The target is chloroplastic thioredoxin-like 3-2 from Pentapetalae.

Target sequence: MFSGKIHGVEGENGIFHAWSQEGSLQEVDDSPVSFELESIYSESDFDRVIAEAQQLEKSVIIVWTASWCRKCIYLKPKLEKLAADYHRRLRFHCVDVNNVPHKLVTRAGVTKMPTIQLWKDSKKQAEVIGGHKAYLVINEVREMIENEDTL

Starting minibinder sequence: GEEELEELKEEKRREYEKKDRELEEAVEEFRRKHKDDEDGDDKWNYFKFKEYSMKGKFEEIIEDAKNPEQLRELMEEFMRELEELIEEVLNQ

Predicted starting complex, target first:
Amino acid sequence: MFSGKIHGVEGENGIFHAWSQEGSLQEVDDSPVSFELESIYSESDFDRVIAEAQQLEKSVIIVWTASWCRKCIYLKPKLEKLAADYHRRLRFHCVDVNNVPHKLVTRAGVTKMPTIQLWKDSKKQAEVIGGHKAYLVINEVREMIENEDTL
Amino acid sequence: GEEELEELKEEKRREYEKKDRELEEAVEEFRRKHKDDEDGDDKWNYFKFKEYSMKGKFEEIIEDAKNPEQLRELMEEFMRELEELIEEVLNQ
Repeated sequence: MFSGKIHGVEGENGIFHAWSQEGSLQEVDDSPVSFELESIYSESDFDRVIAEAQQLEKSVIIVWTASWCRKCIYLKPKLEKLAADYHRRLRFHCVDVNNVPHKLVTRAGVTKMPTIQLWKDSKKQAEVIGGHKAYLVINEVREMIENEDTL
Repeated sequence: GEEELEELKEEKRREYEKKDRELEEAVEEFRRKHKDDEDGDDKWNYFKFKEYSMKGKFEEIIEDAKNPEQLRELMEEFMRELEELIEEVLNQ
């Protein structure tokens, strides 16, 4: 039960942590306003994330980005807001193409930036290629998630 | 043999790095020339991705080549593709 007053700090993955008046750290039951996209730093980490999601029978969102991609940078905080809406259902992960072998980027079928993909059963099921208005990209990603059972 | 292949790989890396510098300069010139264009950022982002992809393709050729003859054939095709990209950027 929430005891009325909230004093908190943002944690390392964007989850808002609140302190109760009793001085204990408690995670607030509210959905977070934003949820930091967890980065993948290697091909083995990518494969692990995909395999773990398959074991849990969950989808995962992979956001392909690069530091030179201005549209990726602009889109990131909007994707973090979207990730918060789904934080109990699935996770968003971010892959900077400069941090993984090019063969992984090719295997994932990434040919443009930004690219946001839905992976399930260790397979790419759908993708949204950004480059247009951010609110449209966000709507497309939301629809991709909501329609995952018809893929 | 192996020594010949490694020497050729070093030669081809120097050739690639020289052309990659030309590509980098062309992409920077494109950015300066088109900084105020409505679609300039999209085209620049596309050319940066192509530059990244060419580096990845080069490294794969170096890693996968089995002998000097194969390396020469793969690099000939690769360098033609790289030169075409540079020309594409410069003709913007």

All structures and binding effects described here are predicted by computation, and none is an experimental measurement.

The first trial makes the replacements Phe49Thr/Tyr52Trp in the binder's second helix, and predicted affinity decreases. Phe49 lies against the target's Trp68, Val110, Thr111 and Met113, a largely nonpolar patch formed by loops. The much smaller threonine loses Val110 and only grazes the others. Trp52 preserves what the tyrosine does, donating a hydrogen bond to the backbone of the target's Val97 and resting against Val97, His102 and Val105. Lost packing at position 49 is therefore the likelier cause. The starting design remains the incumbent, the best design so far, on which each trial builds.

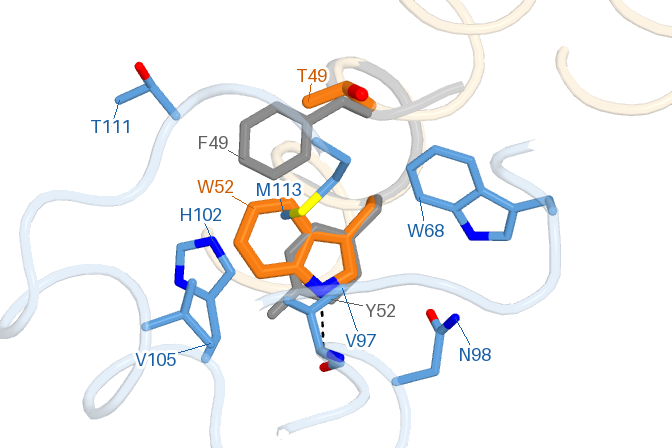
Phe49Thr/Tyr52Trp among the target's Trp68, Val97, His102 and Met113, with old side chains in gray, new ones in orange and target residues in blue. Only one of the repeated predictions is pictured each time, with dashes for its possible hydrogen bonds; the description keeps to bonds found in a majority of the models.

Next comes Arg31Ser/Asn45Thr, which is favored by the calculation. Arg31, on the binder's first helix, places a positive charge near the target's Arg70, whereas serine makes no lasting contact. On the second helix, Asn45 only brushes the target, but threonine, with its methyl group, settles against the target's Cys69. The binder's Tyr52 also gains contact with Trp68. Less repulsion and better packing could both contribute, and the pair becomes the new incumbent.

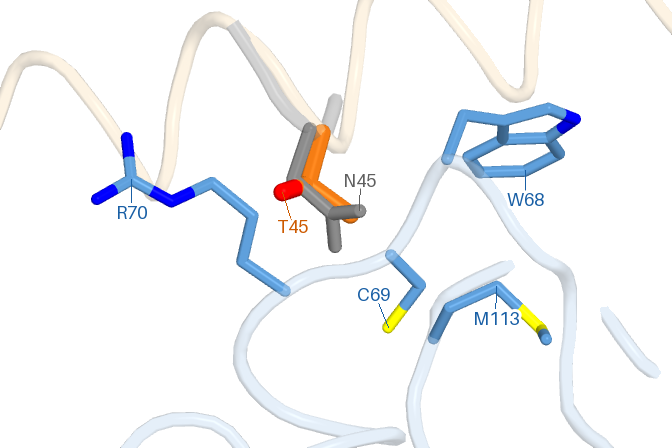
Asn45Thr beside the target's Trp68, Cys69, Arg70 and Met113.

With Thr45Val/Lys48Asp, the binder is predicted to bind much more weakly. In the incumbent, Thr45 touches the target's Cys69 and Lys48 lies against Trp68, but the variant has no reliably placed complex from which to read new contacts. Valine keeps threonine's shape while removing its hydroxyl. Aspartate reverses lysine's charge and lacks the long hydrocarbon stretch that can cover an indole ring. Either change could be responsible, and neither is kept.

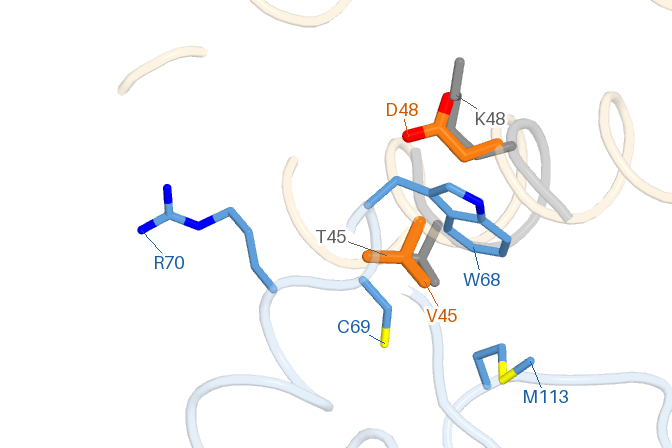
Thr45Val/Lys48Asp with the target's Trp68, Cys69, Arg70 and Met113.

Asp20Gly/Lys57Thr leaves predicted affinity essentially unchanged. Position 20, on the first helix, has no persistent contact with the target as either residue. Position 57, on the second, only skims the target's His102 before and after, although the binder's Glu60 gains some packing against that histidine. Both positions appear peripheral, and the incumbent stays.

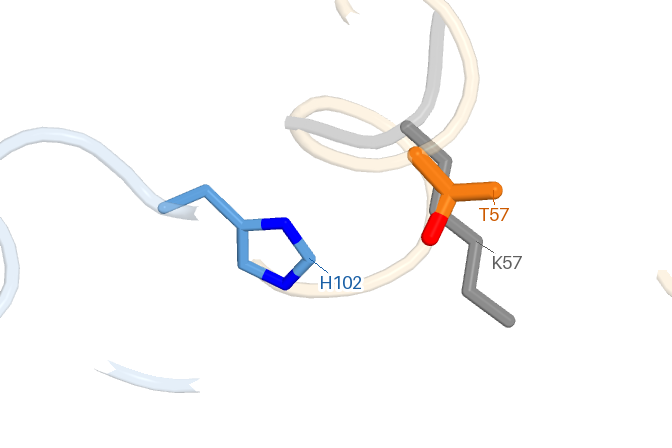
Lys57Thr near the target's His102.

For Phe49Ile/Glu60Arg, the predicted effect is strongly negative, and the calculation finds no dependable binding arrangement. Isoleucine is hydrophobic but cannot offer the target's Trp68 and Met113 the flat face of a phenyl ring. Glu60, farther along the second helix, forms hydrogen bonds with the target's His102 and the backbone of Lys103. Arginine cannot accept hydrogen bonds as a carboxylate does, and it brings a positive charge toward a lysine. Two separate anchors may thus be disturbed at once.

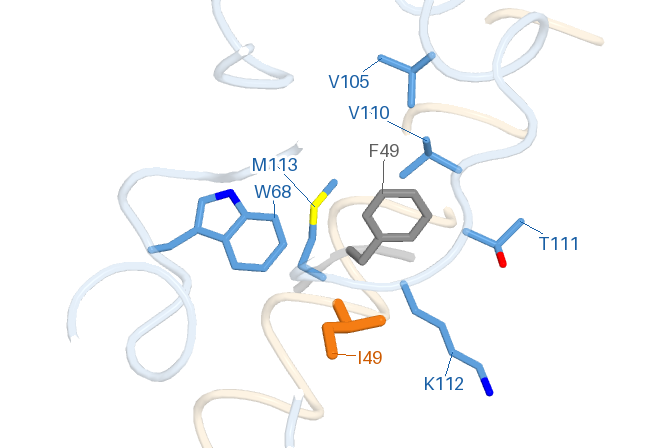
Phe49Ile with the target's Trp68, Val110, Thr111 and Met113.

Phe49Tyr/Gly56Leu is expected to be a far weaker binder than the incumbent, with no convincing complex predicted. Tyrosine retains the ring but adds a hydroxyl, which would need room and a polar partner in the patch around the target's Val110 and Met113. Gly56 sits on the second helix in marginal contact with the target's His102, where a leucine might be too bulky. Crowding at either site is plausible, though the trial cannot distinguish them.

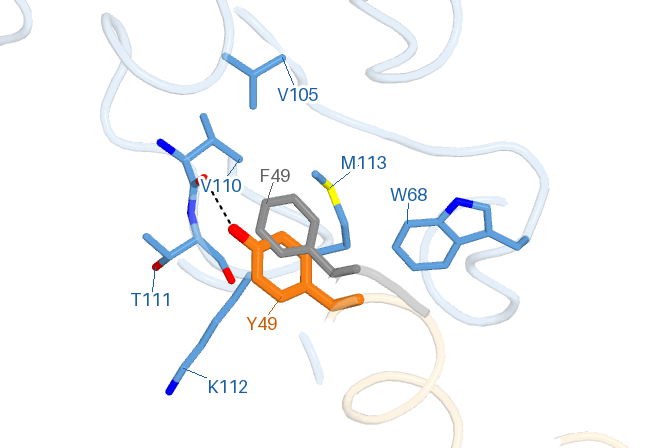
Phe49Tyr with the target's Trp68, Val110, Thr111 and Met113.

When the replacements are Phe49His/Glu60Asn, predicted affinity decreases sharply. The variant cannot be positioned on the target with confidence, so any explanation rests on the incumbent's contacts. Histidine offers a smaller, more polar ring to the nonpolar surface that Phe49 covers. Asparagine is shorter than glutamate and uncharged, and may fail to reach the target's His102 and Lys103.

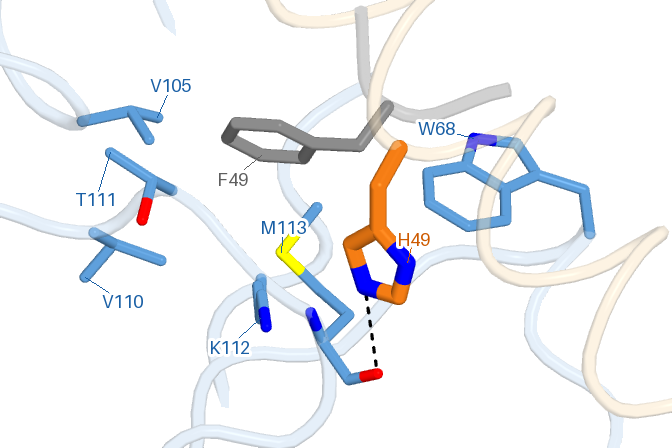
Phe49His with the target's Trp68, Val110, Thr111 and Met113.

The combination Phe49His/Tyr52Phe is heavily disfavored by the calculation. Here the binder sits in a shifted position. His49 keeps contact with the target's Trp68, touches Lys112 and forms a hydrogen bond to the backbone of Met113, but no longer packs against Val110 or Thr111. Phe52 retains the tyrosine's neighbors and adds Met113, yet without a hydroxyl it cannot bond to the backbone of Val97. The salt bridge from the binder's Asp42 to the target's Lys71 also disappears, as do the hydrogen bonds of Glu60. A new local bond evidently does not compensate for losses across the interface.

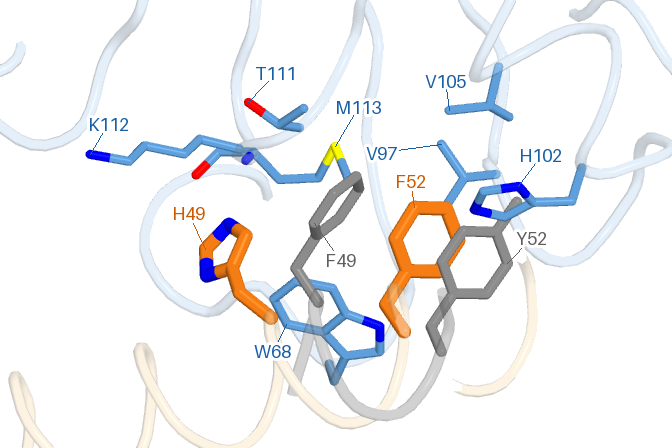
Phe49His/Tyr52Phe among the target's Trp68, Val97, His102, Lys112 and Met113.

Tyr52Ala/Lys57Leu has a large negative predicted effect and yields no trustworthy complex. Alanine removes both the ring that lies against the target's Trp68, Val97, His102 and Val105 and the hydroxyl that bonds to the Val97 backbone. Lys57 has only a glancing contact with His102 and tolerated threonine earlier. The loss of tyrosine is therefore the more likely cause, although leucine may have a cost of its own.

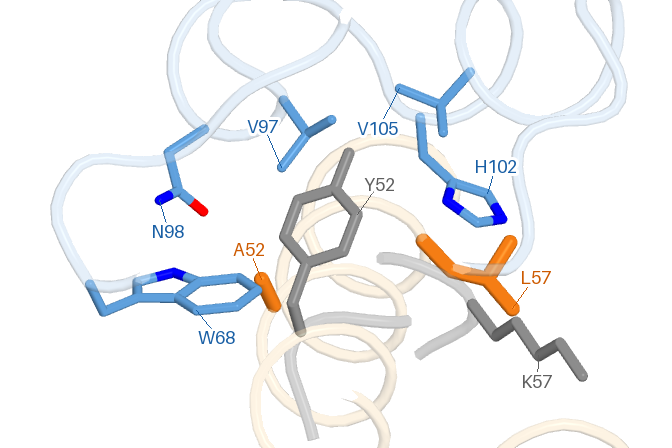
Tyr52Ala/Lys57Leu with the target's Trp68, Val97, His102 and Val105.

The variant Asp41Asn/Glu60Lys is predicted to bind more weakly. Asp41, on the second helix, forms a salt bridge with the target's Arg70, which the neutral asparagine reduces to a hydrogen bond. Lys60 makes no stable contact, giving up the glutamate's bonds to His102 and the Lys103 backbone. Both replacements remove negative charge opposite basic target residues, which may explain the decline.

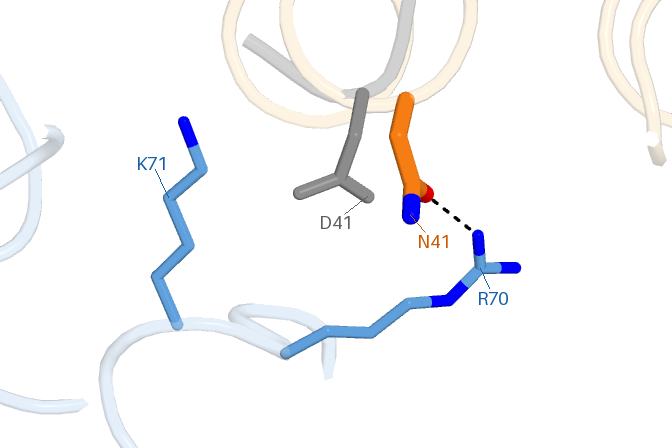
Asp41Asn beside the target's Arg70 and Lys71.

Phe49Leu/Glu60Asp lowers predicted affinity greatly, leaving the binder without a credible placement. Both replacements are conservative on paper: leucine stays hydrophobic and aspartate stays negative. Leucine, however, has no aromatic face for the target's Trp68, and aspartate is shorter than glutamate by a methylene group. The result suggests that shape or reach matters at one or both positions, beyond the general chemical class.

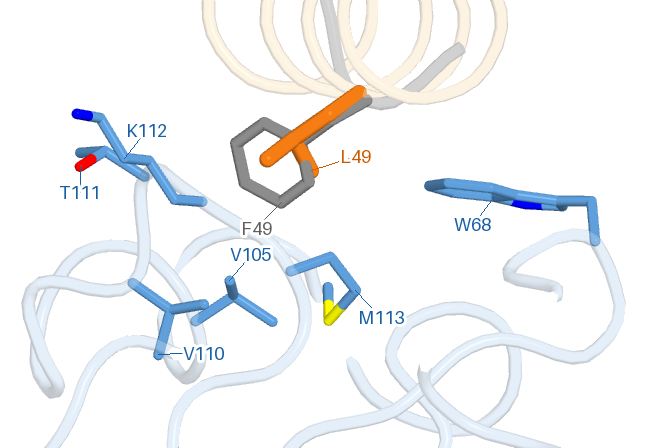
Phe49Leu with the target's Trp68, Val110, Thr111 and Met113.

The calculation strongly disfavors Lys48Val/Phe49Tyr and gives no reliable structure for the complex. These adjacent binder residues both contact the target's Trp68 in the incumbent. Valine shortens the side chain at position 48 and is less suited to a helix, while tyrosine again adds a polar tip at position 49. Phe49Tyr has now accompanied large losses with different partners, which casts suspicion on it without isolating its effect.

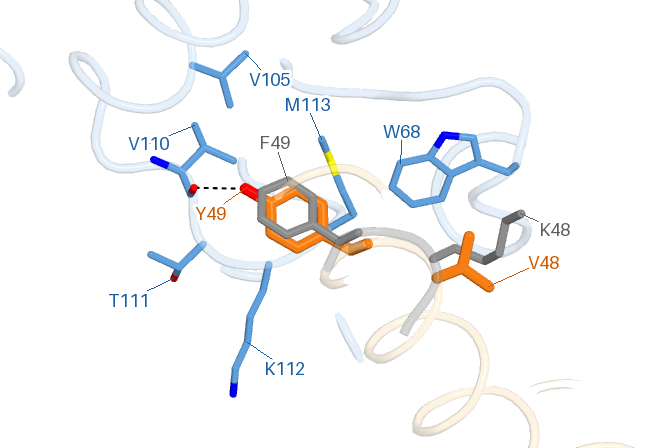
Lys48Val/Phe49Tyr with the target's Trp68, Val110, Thr111 and Met113.

With Asp41Gly/Tyr52Phe, a much weaker binder is expected. Glycine abandons the salt bridge to the target's Arg70 and may also loosen the helix. Phe52 still rests against Val97, His102 and Val105, but loses contact with Trp68 and the hydrogen bond to the Val97 backbone. The binder's Thr45 gains packing against Trp68, while Glu60 loses its bond to the Lys103 backbone. Much of the nonpolar contact survives, so the missing polar interactions are a reasonable explanation.

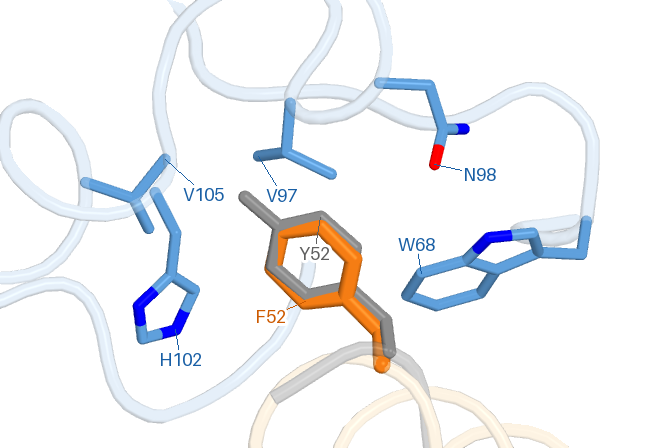
Tyr52Phe with the target's Trp68, Val97, His102 and Val105.

For Tyr52Phe/Lys57Leu, predicted affinity decreases steeply, and no well-defined complex emerges. The replacement at position 52 removes only the hydroxyl that bonds to the target's Val97 backbone, while the one at position 57 alters a residue on the fringe of His102. Every variant carrying Phe52 has fared much worse than the incumbent, which points to the importance of that hydrogen bond. Leu57 also appeared in an earlier large loss, however, so it cannot be cleared.

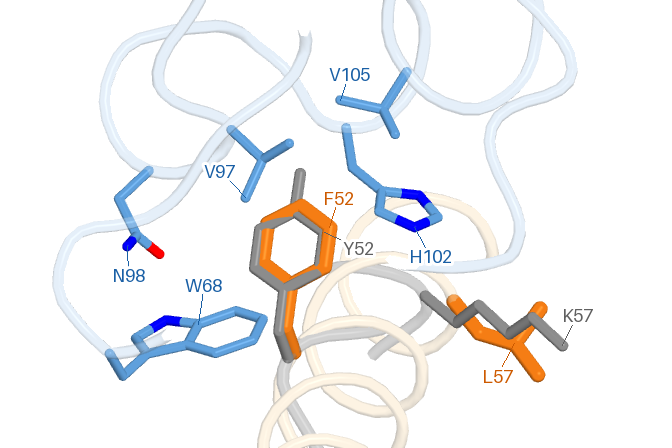
Tyr52Phe/Lys57Leu with the target's Trp68, Val97, His102 and Val105.

Trp44Tyr/Tyr46Asp, both on the second helix, is predicted to bind more tightly. Position 44 makes only light contact with the target's Trp68 as either aromatic residue. Tyr46 has no regular partner, whereas aspartate forms a salt bridge with Lys112 in a target loop. The binder's Thr45 also gains packing against Trp68. In exchange, Asp41 now rests against Arg70 without a salt bridge, and Glu60 loses its bond to the Lys103 backbone. The new charge pair is the most evident source of the gain, though it is not tested alone. Both replacements enter the incumbent.

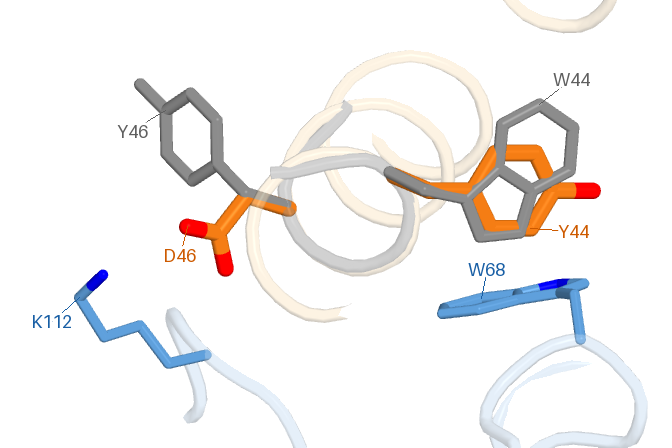
Trp44Tyr/Tyr46Asp beside the target's Trp68 and Lys112.

The predicted effect of Ser31Arg/Lys66Glu is about neutral. Neither position 31 nor position 66, in a binder loop, has a sustained target contact before or after. Restoring arginine without an evident penalty hints that the earlier gain from Arg31Ser/Asn45Thr owed more to threonine, although the surrounding sequence now differs. The incumbent is retained.

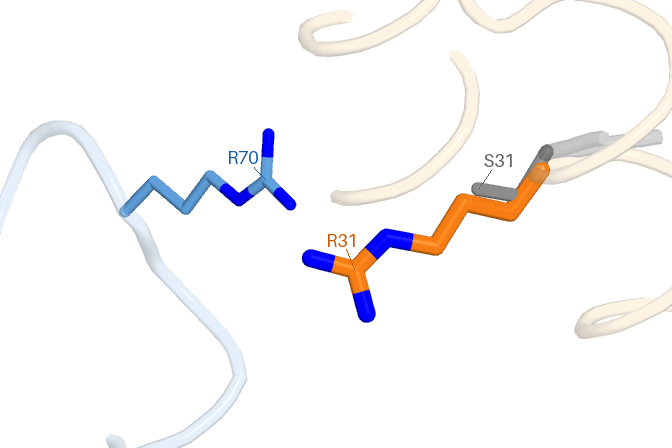
Ser31Arg and the target's Arg70.

Ser53His/Glu60Gln is disfavored by the calculation. On the second helix, Ser53 hardly reaches the target's His102, whereas histidine forms a hydrogen bond with it. Gln60, however, loses the glutamate's hydrogen bond to His102 and its packing against Lys103. Elsewhere, the binder's Asp41 regains its salt bridge with Arg70, Tyr44 packs against Trp68, and Phe49 trades Val105 for Lys112. These mixed changes do not clearly explain the result, but glutamine resembles glutamate in size, so the missing charge is a candidate.

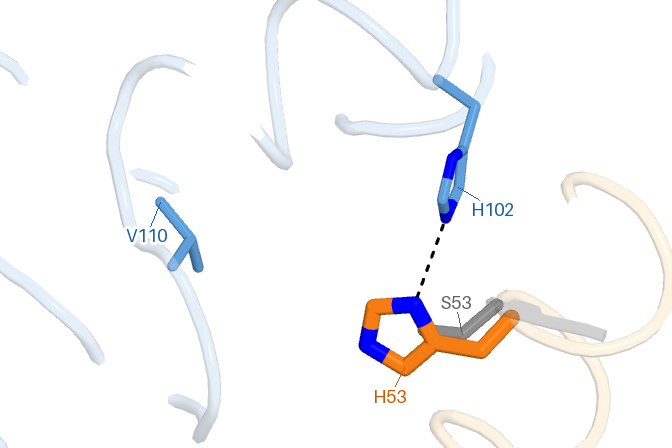
Ser53His near the target's His102 and Val110.

The best design overall carries Arg31Ser/Trp44Tyr/Asn45Thr/Tyr46Asp. It is predicted to bind much more tightly than the starting design, and its interface is modelled with confidence.

Final sequence: GEEELEELKEEKRREYEKKDRELEEAVEEFSRKHKDDEDGDDKYTDFKFKEYSMKGKFEEIIEDAKNPEQLRELMEEFMRELEELIEEVLNQ

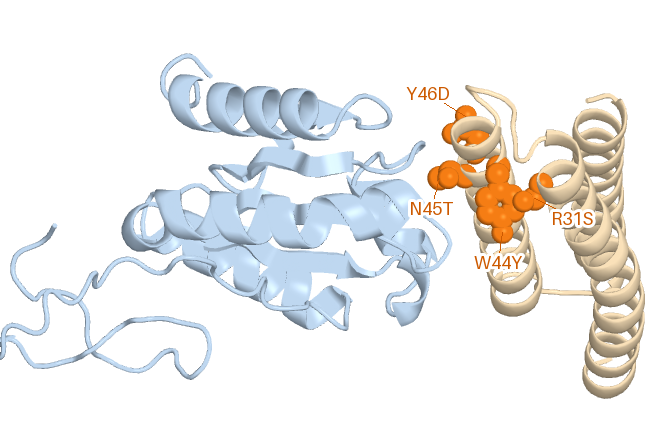
The whole final complex, with the target in pale blue, the binder in pale orange and side chains that differ from the start as orange spheres.

The predictions favor a binder that presents one helix with an aromatic center. Phenylalanine at position 49 covers the target's Trp68, Val105, Val110, Thr111 and Met113. Tyrosine at position 52 packs against Trp68, Val97, His102 and Val105 while donating a hydrogen bond to the Val97 backbone. Beside them, a compact threonine at position 45 fits against Trp68 and Cys69, and the long lysine at position 48 lies on Trp68.

Around this center, the predictions favor acidic binder residues facing the target's basic and polar ones: Asp41 against Arg70, Asp42 paired with Lys71, Asp46 paired with Lys112, and Glu60 reaching His102 and Lys103. Binder positions 20, 31 and 66 appear tolerant of the changes tried.

The changes to avoid are replacing Phe49, even with a similar residue, removing the hydrogen bond donor at position 52, shortening Lys48, removing the acid at position 41, and shortening, neutralizing or reversing the charge of Glu60. Because every replacement was tested with a partner, these are inferred preferences, best supported where the pattern recurs, at positions 49, 52 and 60.